Shaping a helical minibinder against a phosphoribosyltransferase

An arginine projects from a loop of the target, a phosphoribosyltransferase from Geminocystaceae, into a site that also includes aromatic helix residues and aliphatic strand residues. The binder is a 68-residue miniprotein that lays two helices across this surface. All structures and effects on binding described here come from computation, and none from experiment.

Target sequence: MEKNQEKQLVCGWEEFWGCCETVAQAMINNHQSYTQAIAIVRGGYYLGDYLSRRFQIPLGVIATKSYSESNHQQEELIIGELSWVQKPYGKILLVDDLVDTGITLKAIKNKLIQEYEVEVDTAVIWQKSHAQFQPDYYHSVTPSDCWIIQPFEI

Starting binder: HARRRRLTRRERRQIEREIDALIERIWDLNERLARTPPGSAEAERIERRLREALLALIARFRRLADSQ

A model of the two together, with the target as the first chain:
């Protein structure tokens, strides 16, 4: 059996902050402004904090959990409640570090729209080439077989 | 406004554990809030605790980011 040889992209902090600024510039070039950034923790926190500070908007967080139902043996995604310093209104920015399939990002976007009656745009640093849900902003598209190592994972 | 010194591996892991604990606390407080009558004194207390936990969480994340 041939060994799996995954490509790796190692992203240090300096490069990471540069990626965050690229995402911020894309928002500026698209003439969009937001009332609040919401980070999917933990991975989305650093981009979310960067954009929150860059545009001087509040930062909220939302978490997910997964568990297996005993009688189905399928992993089930549970989306937590938004934690915020300012109740969301208007147009908000939902942030994660990476989109693989996009299932989680889409589900959280829909939850926020329904619960708060807000418009939601999405931002990530990396989008996998196989993603089925496209973020509104991203730094780059990576091949499906590329494993990204982020500075906070080292 | 001086940069913080670089964290040791042990210090980084401790902050990461505190972050995990704060995320769990936020989750638990939200579950309690969902069972609490809206507008009650208990709901207001839980909401204050949620805000405190969020601020503490942000501080921990920033500790990790600013020390790099």
């Amino acid at each position: 059996m041939e060994k799996n040889q995954e490509k790796q992209l190692v992203c240090g902090w300096e490069e990471f902050w540069g990626c965050c600024e690229t995402v911020a510039q894309a928002m500026i070039n698209n003439h969009q402004s937001y009332t609040q950034a919401i980070a999917i923790v933990r991975g989305g926190y650093y981009l979310g904090d960067y954009l929150s500070r860059r545009f001087q908007i509040p930062l909220g967080v939302i978490a997910t959990k997964s568990y297996s139902e005993s009688n189905h043996q399928q992993e089930e995604l549970i989306i937590g409640e938004l934690s915020w310093v300012q109740k969301p209104y208007g147009k908000i920015l939902l942030v994660d570090d990476l989109v693989d399939t996009g299932i989680t990002l889409k589900a959280i976007k829909n939850k926020l729209i329904q619960e708060y009656e807000v418009e939601v745009d999405t931002a990530v640093i990396w989008q996998k080439s196989h993603a089925q849900f496209q973020p509104d902003y991203y730094h780059s598209v990576t091949p499906s077989d590329c494993w990204i190592i982020q500075p906070f994972e080292i | 406004h001086a940069r913080r010194r670089r964290l040791t591996r042990r210090e980084r892991r401790q902050i990461e554990r505190e972050i995990d604990a704060l995320i769990e606390r936020i989750w638990d407080l939200n579950e309690r809030l969902a069972r609490t009558p809206p507008g009650s004194a208990e709901a207001e207390r839980i909401e204050r605790r949620l805000r405190e936990a969020l601020l503490a969480l942000i501080a921990r994340f920033r500790r990790l980011a600013d020390s790099q």

Each mutant is built from and compared with the reference, meaning the best design so far, which at first is the starting binder.

The first mutant is E18Q/W27E, in helix 1. Binder E18 has no lasting contact with the target, whereas W27 lies against target A63, T64, K65, I78 and G80. Predicted binding is weaker, and the mutant cannot be placed reliably. Trading a broad indole ring for a carboxylate is the likelier cause, although the two changes are not separated.

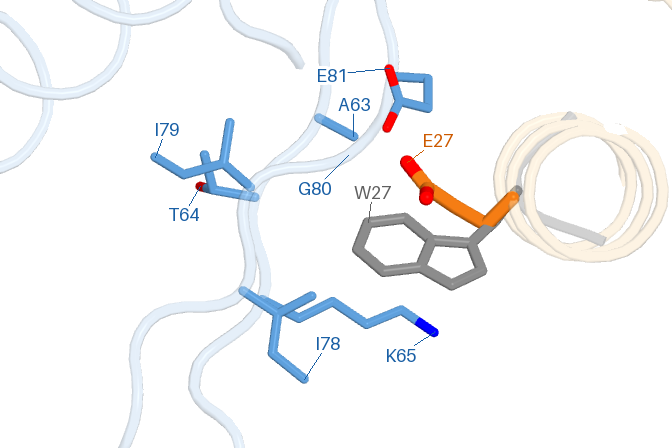
W27E beside target A63 to K65 and I78 to E81, with the old side chain gray, the new one orange and target residues blue. Throughout, dashed lines are the polar contacts of just the one model drawn; the text goes by what most predictions agree on, which may be fewer bonds.

In helix 2, L50F/L54M replaces a leucine that grazes target S83 and another that rests on target V61 and W84. The modelled interaction gets weaker. No dependable pose emerges, so it is only a guess that the bulkier ring or the more flexible methionine fits poorly.

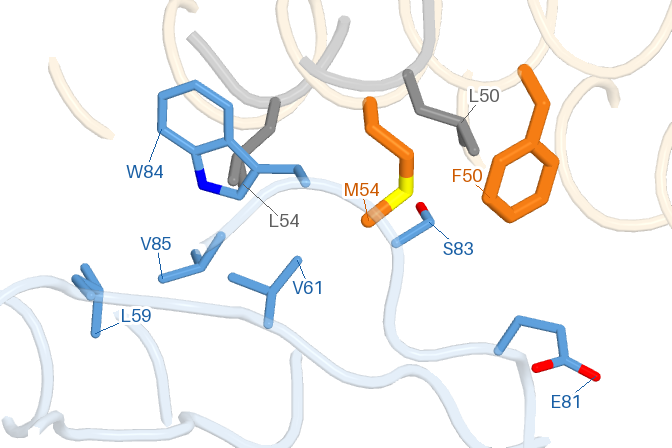
L50F and L54M near target V61, S83, W84 and V85.

E24Q/R62E alters two charged residues. Binder E24 forms a salt bridge with target K65, while R62 pairs with target D49 and also lies against the like-charged R53. Predicted binding is much weaker, with no trustworthy pose. Both salt bridges are presumably lost, and a glutamate at 62 could repel D49.

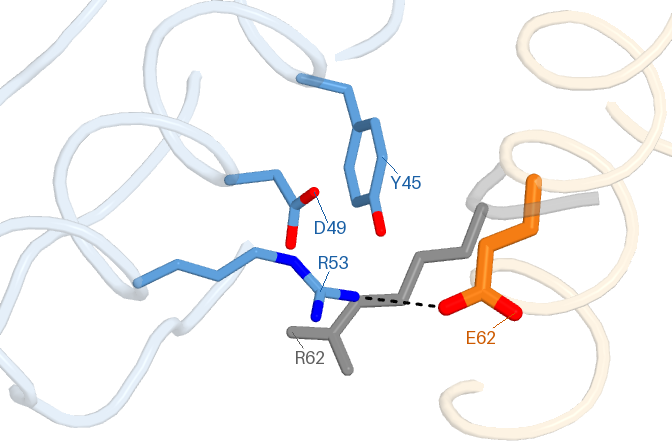
R62E with target Y45, D49 and R53.

R12F/Q68N changes an arginine that skims target F152 and I154, and the terminal glutamine, which touches and hydrogen-bonds to target W13. The modelled interaction gets stronger, and this mutant becomes the reference. F12 settles against target W13 and F152, while N68 keeps the W13 contacts and adds a backbone hydrogen bond with target W17. Elsewhere, binder E16 gains a salt bridge to R42, the target's loop arginine. A phenyl ring plausibly suits this aromatic patch, but either change could be responsible.

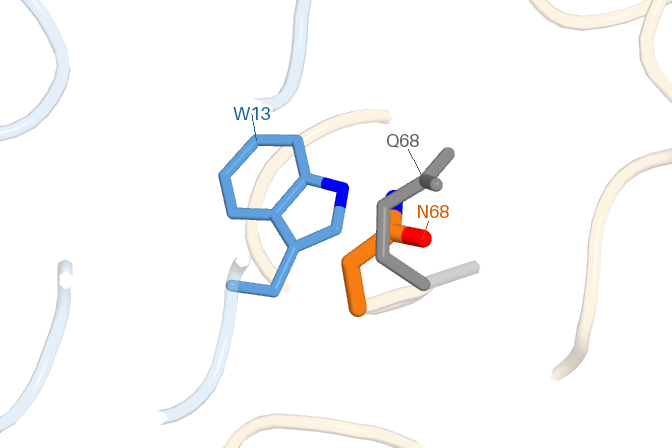
Q68N next to target W13.

F12L puts leucine in place of the ring that meets target W13 and F152. The result is much weaker predicted binding. L12 makes no persistent contact, and binder N68 loses its hydrogen bonds to W13 and W17. Hydrophobicity alone seems insufficient here: the ring's reach and flat face may hold this end of the binder in position.

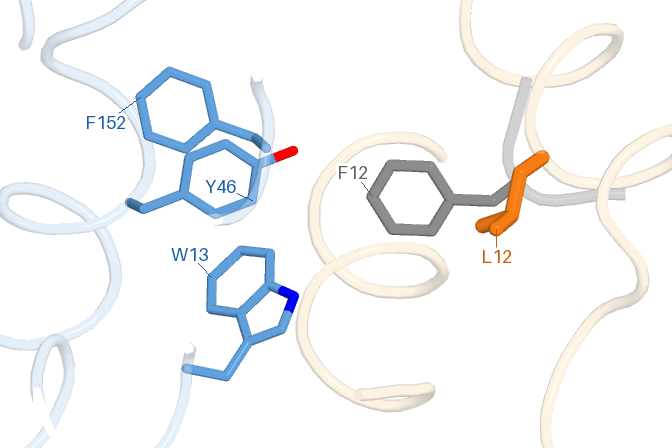
F12L with target W13, Y46 and F152.

I23V/W27L shrinks two side chains, I23 on target V41 and R42, and W27 on the target loops around K65 and G80. Predicted binding is weaker. V23 only brushes V41 and A63, and L27 covers just A63 and K65. Lost packing surface is the probable cost, though it cannot be divided between the changes.

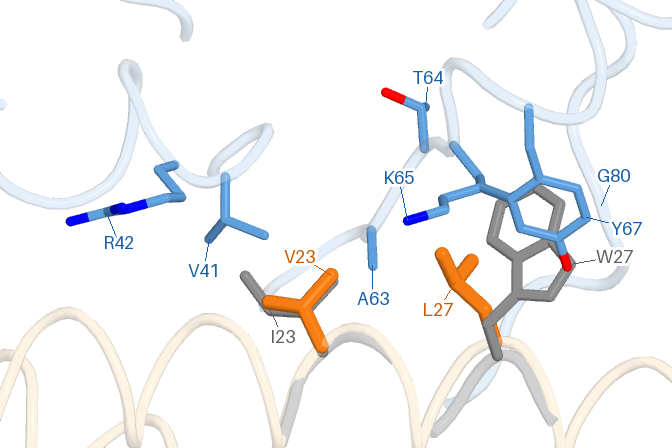
I23V and W27L near target V41, R42, A63, T64 and K65.

L64I exchanges a leucine lying against target Y46 for its isomer. This makes the modelled interaction stronger, and the change joins R12F/Q68N in the reference. I64 retains Y46 and also reaches target W13. Moving the branch point apparently lets a side chain of the same size meet both rings.

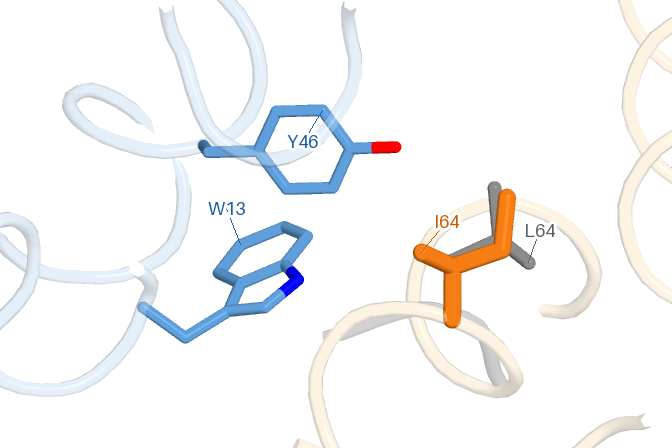
L64I with target W13 and Y46.

In F61K/D66S, the original phenylalanine sits among target V41, R42, Y45 and Y46, and the aspartate forms a salt bridge with target R53. Binding is predicted to be much weaker, and the complex has no reliable pose. Losing either the ring or the ion pair could account for this.

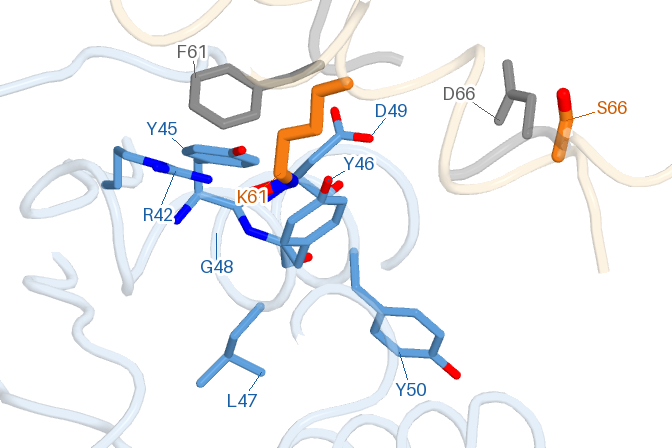
F61K and D66S with target R42, Y45, Y46 and D49.

F61K alone removes the same ring while leaving binder D66 intact. Again the modelled interaction gets much weaker, with no credible pose. The lysine is thus sufficient for a large loss, probably because it brings a positive charge into a largely nonpolar pocket beside target R42. The effect of D66S remains unknown.

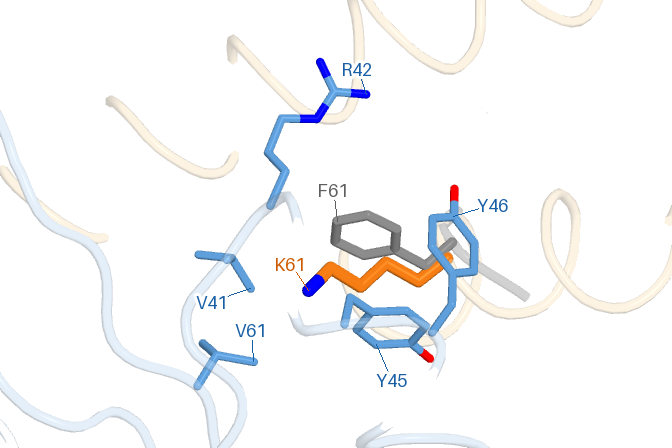
F61K laid onto the earlier design's pose, among target V41, R42, Y45, Y46 and V61.

L55Y enlarges a residue in marginal contact with target V85. Predicted binding is weaker. The tyrosine finds no steady partner, and binder I23 loses touch with target V41. These small differences do not clearly explain the result.

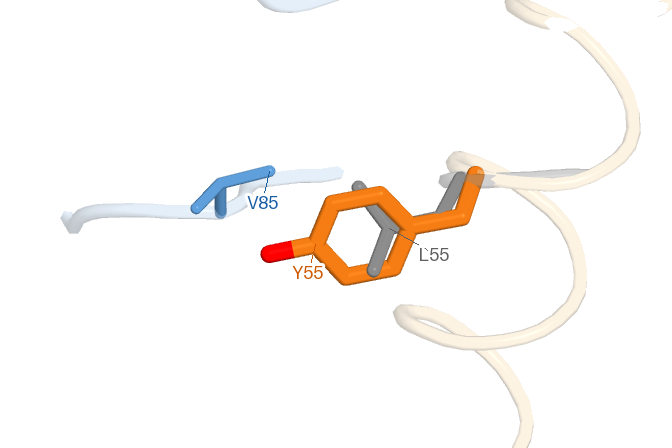
L55Y near target V85.

I19D introduces an acid where isoleucine leans on target R42. The modelled interaction gets much weaker. D19 hardly reaches the arginine and forms no salt bridge, while contacts shift along helix 1, with W27 leaving target I78 and G80. A carboxylate between binder E16 and D20 may crowd negative charges together, or shed water without gaining a partner.

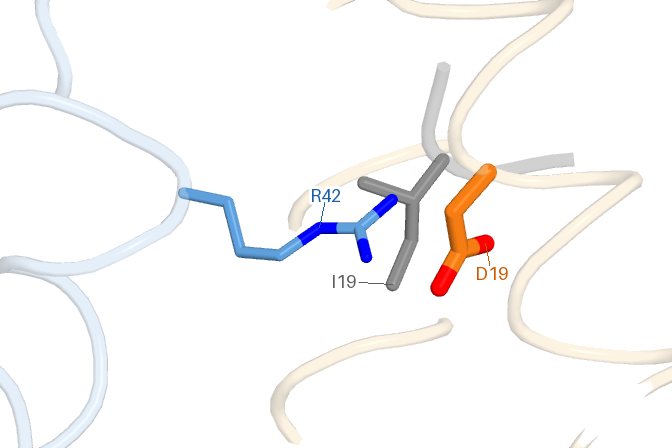
I19D beside target R42.

N30Q lengthens by one methylene an amide that rests against target E81. Predicted binding is stronger, and the change is carried into the reference. Q30 hydrogen-bonds to the backbone of E81 and to target S83, which suggests that the extra length brings the amide within range. Binder I26, L50 and L55 gain packing on target A63, S83 and V85 respectively, although some contacts go, including the salt bridge from binder E24 to target K65.

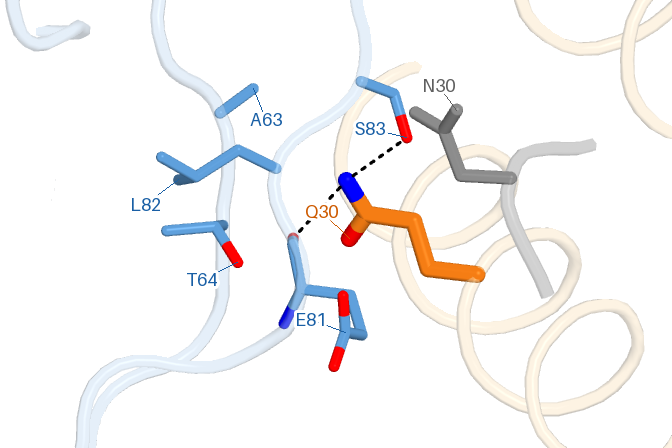
N30Q with target A63, T64, E81, L82 and S83.

D20N neutralizes an aspartate that forms a salt bridge with target R42. Much weaker predicted binding follows. N20 still hydrogen-bonds to the arginine, but the ion pair is gone. Because the two side chains are nearly alike in shape, charge is probably what this position supplies.

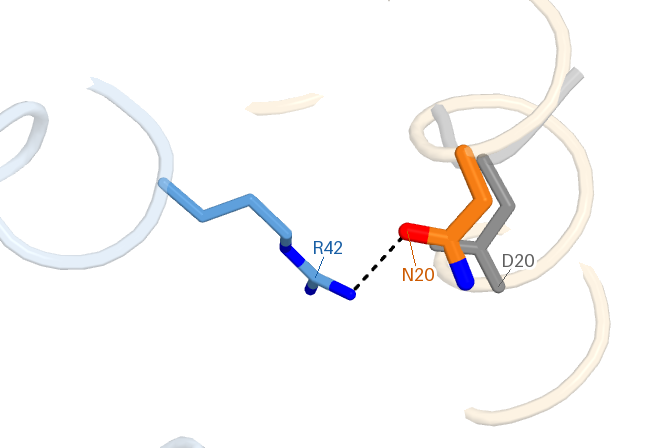
D20N beside target R42.

F61M/R62Y replaces the ring among target V41, R42, Y45 and Y46, along with an arginine that now merely sits near the positive target R53. The modelled interaction gets weaker. M61 touches the same residues as the phenylalanine, and Y62 lies against R53, so the local contacts offer little explanation. Methionine may match the target's tyrosines less well than a ring does, but its effect is not isolated.

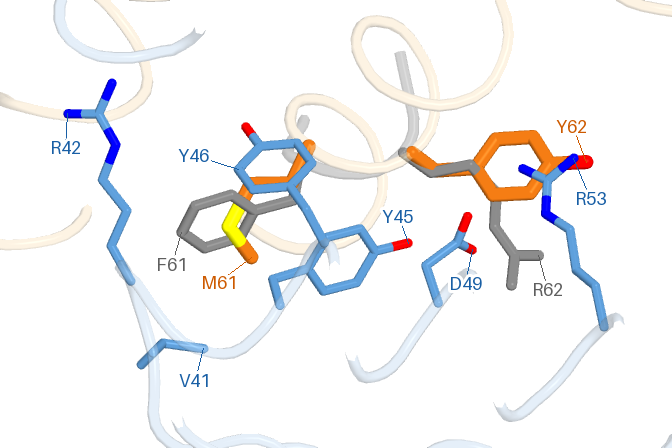
F61M and R62Y with target V41, R42, Y45, Y46, D49 and R53.

L54W places an indole where leucine meets target S83, W84 and V85. Predicted binding is much weaker. W54 contacts target V61, L82, S83 and W84, but the binder shifts, and its Q30 and L50 lose their hydrogen bond and packing with S83. The large ring appears to make room for itself at its neighbors' expense.

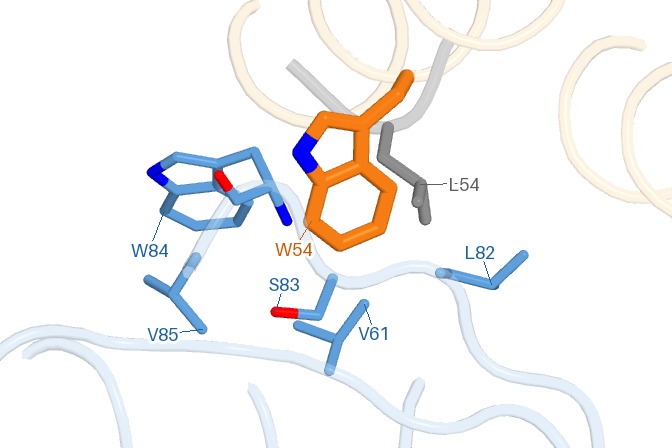
L54W with target V61 and L82 to V85.

H1I/I19A changes a terminal histidine with no stable contact and an isoleucine that by now only grazes target R42. Predicted binding is essentially unchanged, and the reference stays. I1 finds no partner, and A19 likewise grazes R42. This tolerance of alanine suggests that I19D suffers more from adding a carboxylate than from losing bulk, although the two mutants have different references.

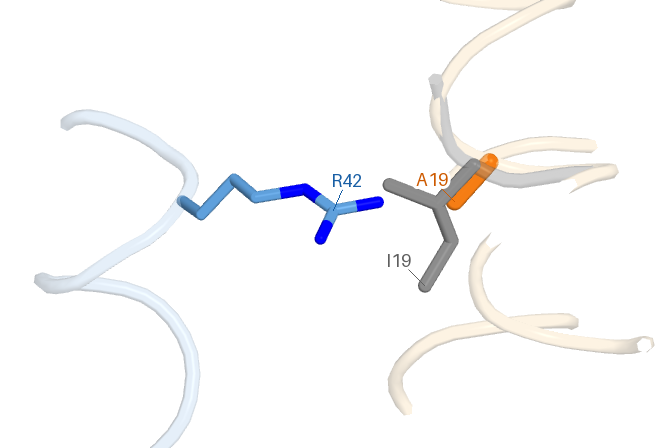
I19A beside target R42.

The best design overall carries R12F/N30Q/L64I/Q68N. Its predicted binding is much stronger than that of the starting binder, and its interface is modelled with confidence.

Final binder: HARRRRLTRREFRQIEREIDALIERIWDLQERLARTPPGSAEAERIERRLREALLALIARFRRIADSN

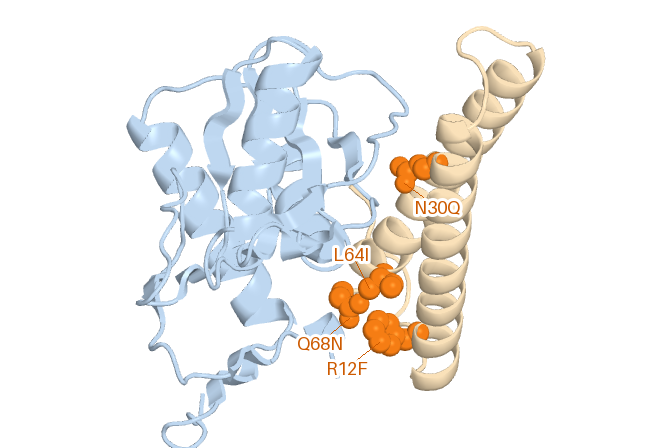
The final complex, with the target pale blue, the binder pale orange and side chains that differ from the start as orange spheres.

For this target, the predictions favor aromatic rings at binder position 12, against target F152, and at 61, among target V41, R42, Y45 and Y46. They favor an acid at 20 to pair with target R42, joined by binder E16. Fine fit also counts, with glutamine at 30 reaching target E81 and S83, isoleucine at 64 spanning target W13 and Y46, and a leucine-sized residue at 54 beside target W84. Tryptophan at 27 and asparagine at 68 are supported only by paired changes. The things to avoid are lysine at 61, aspartate at 19, a neutral amide at 20, a smaller aliphatic residue at 12, and bulky rings at 54 or 55.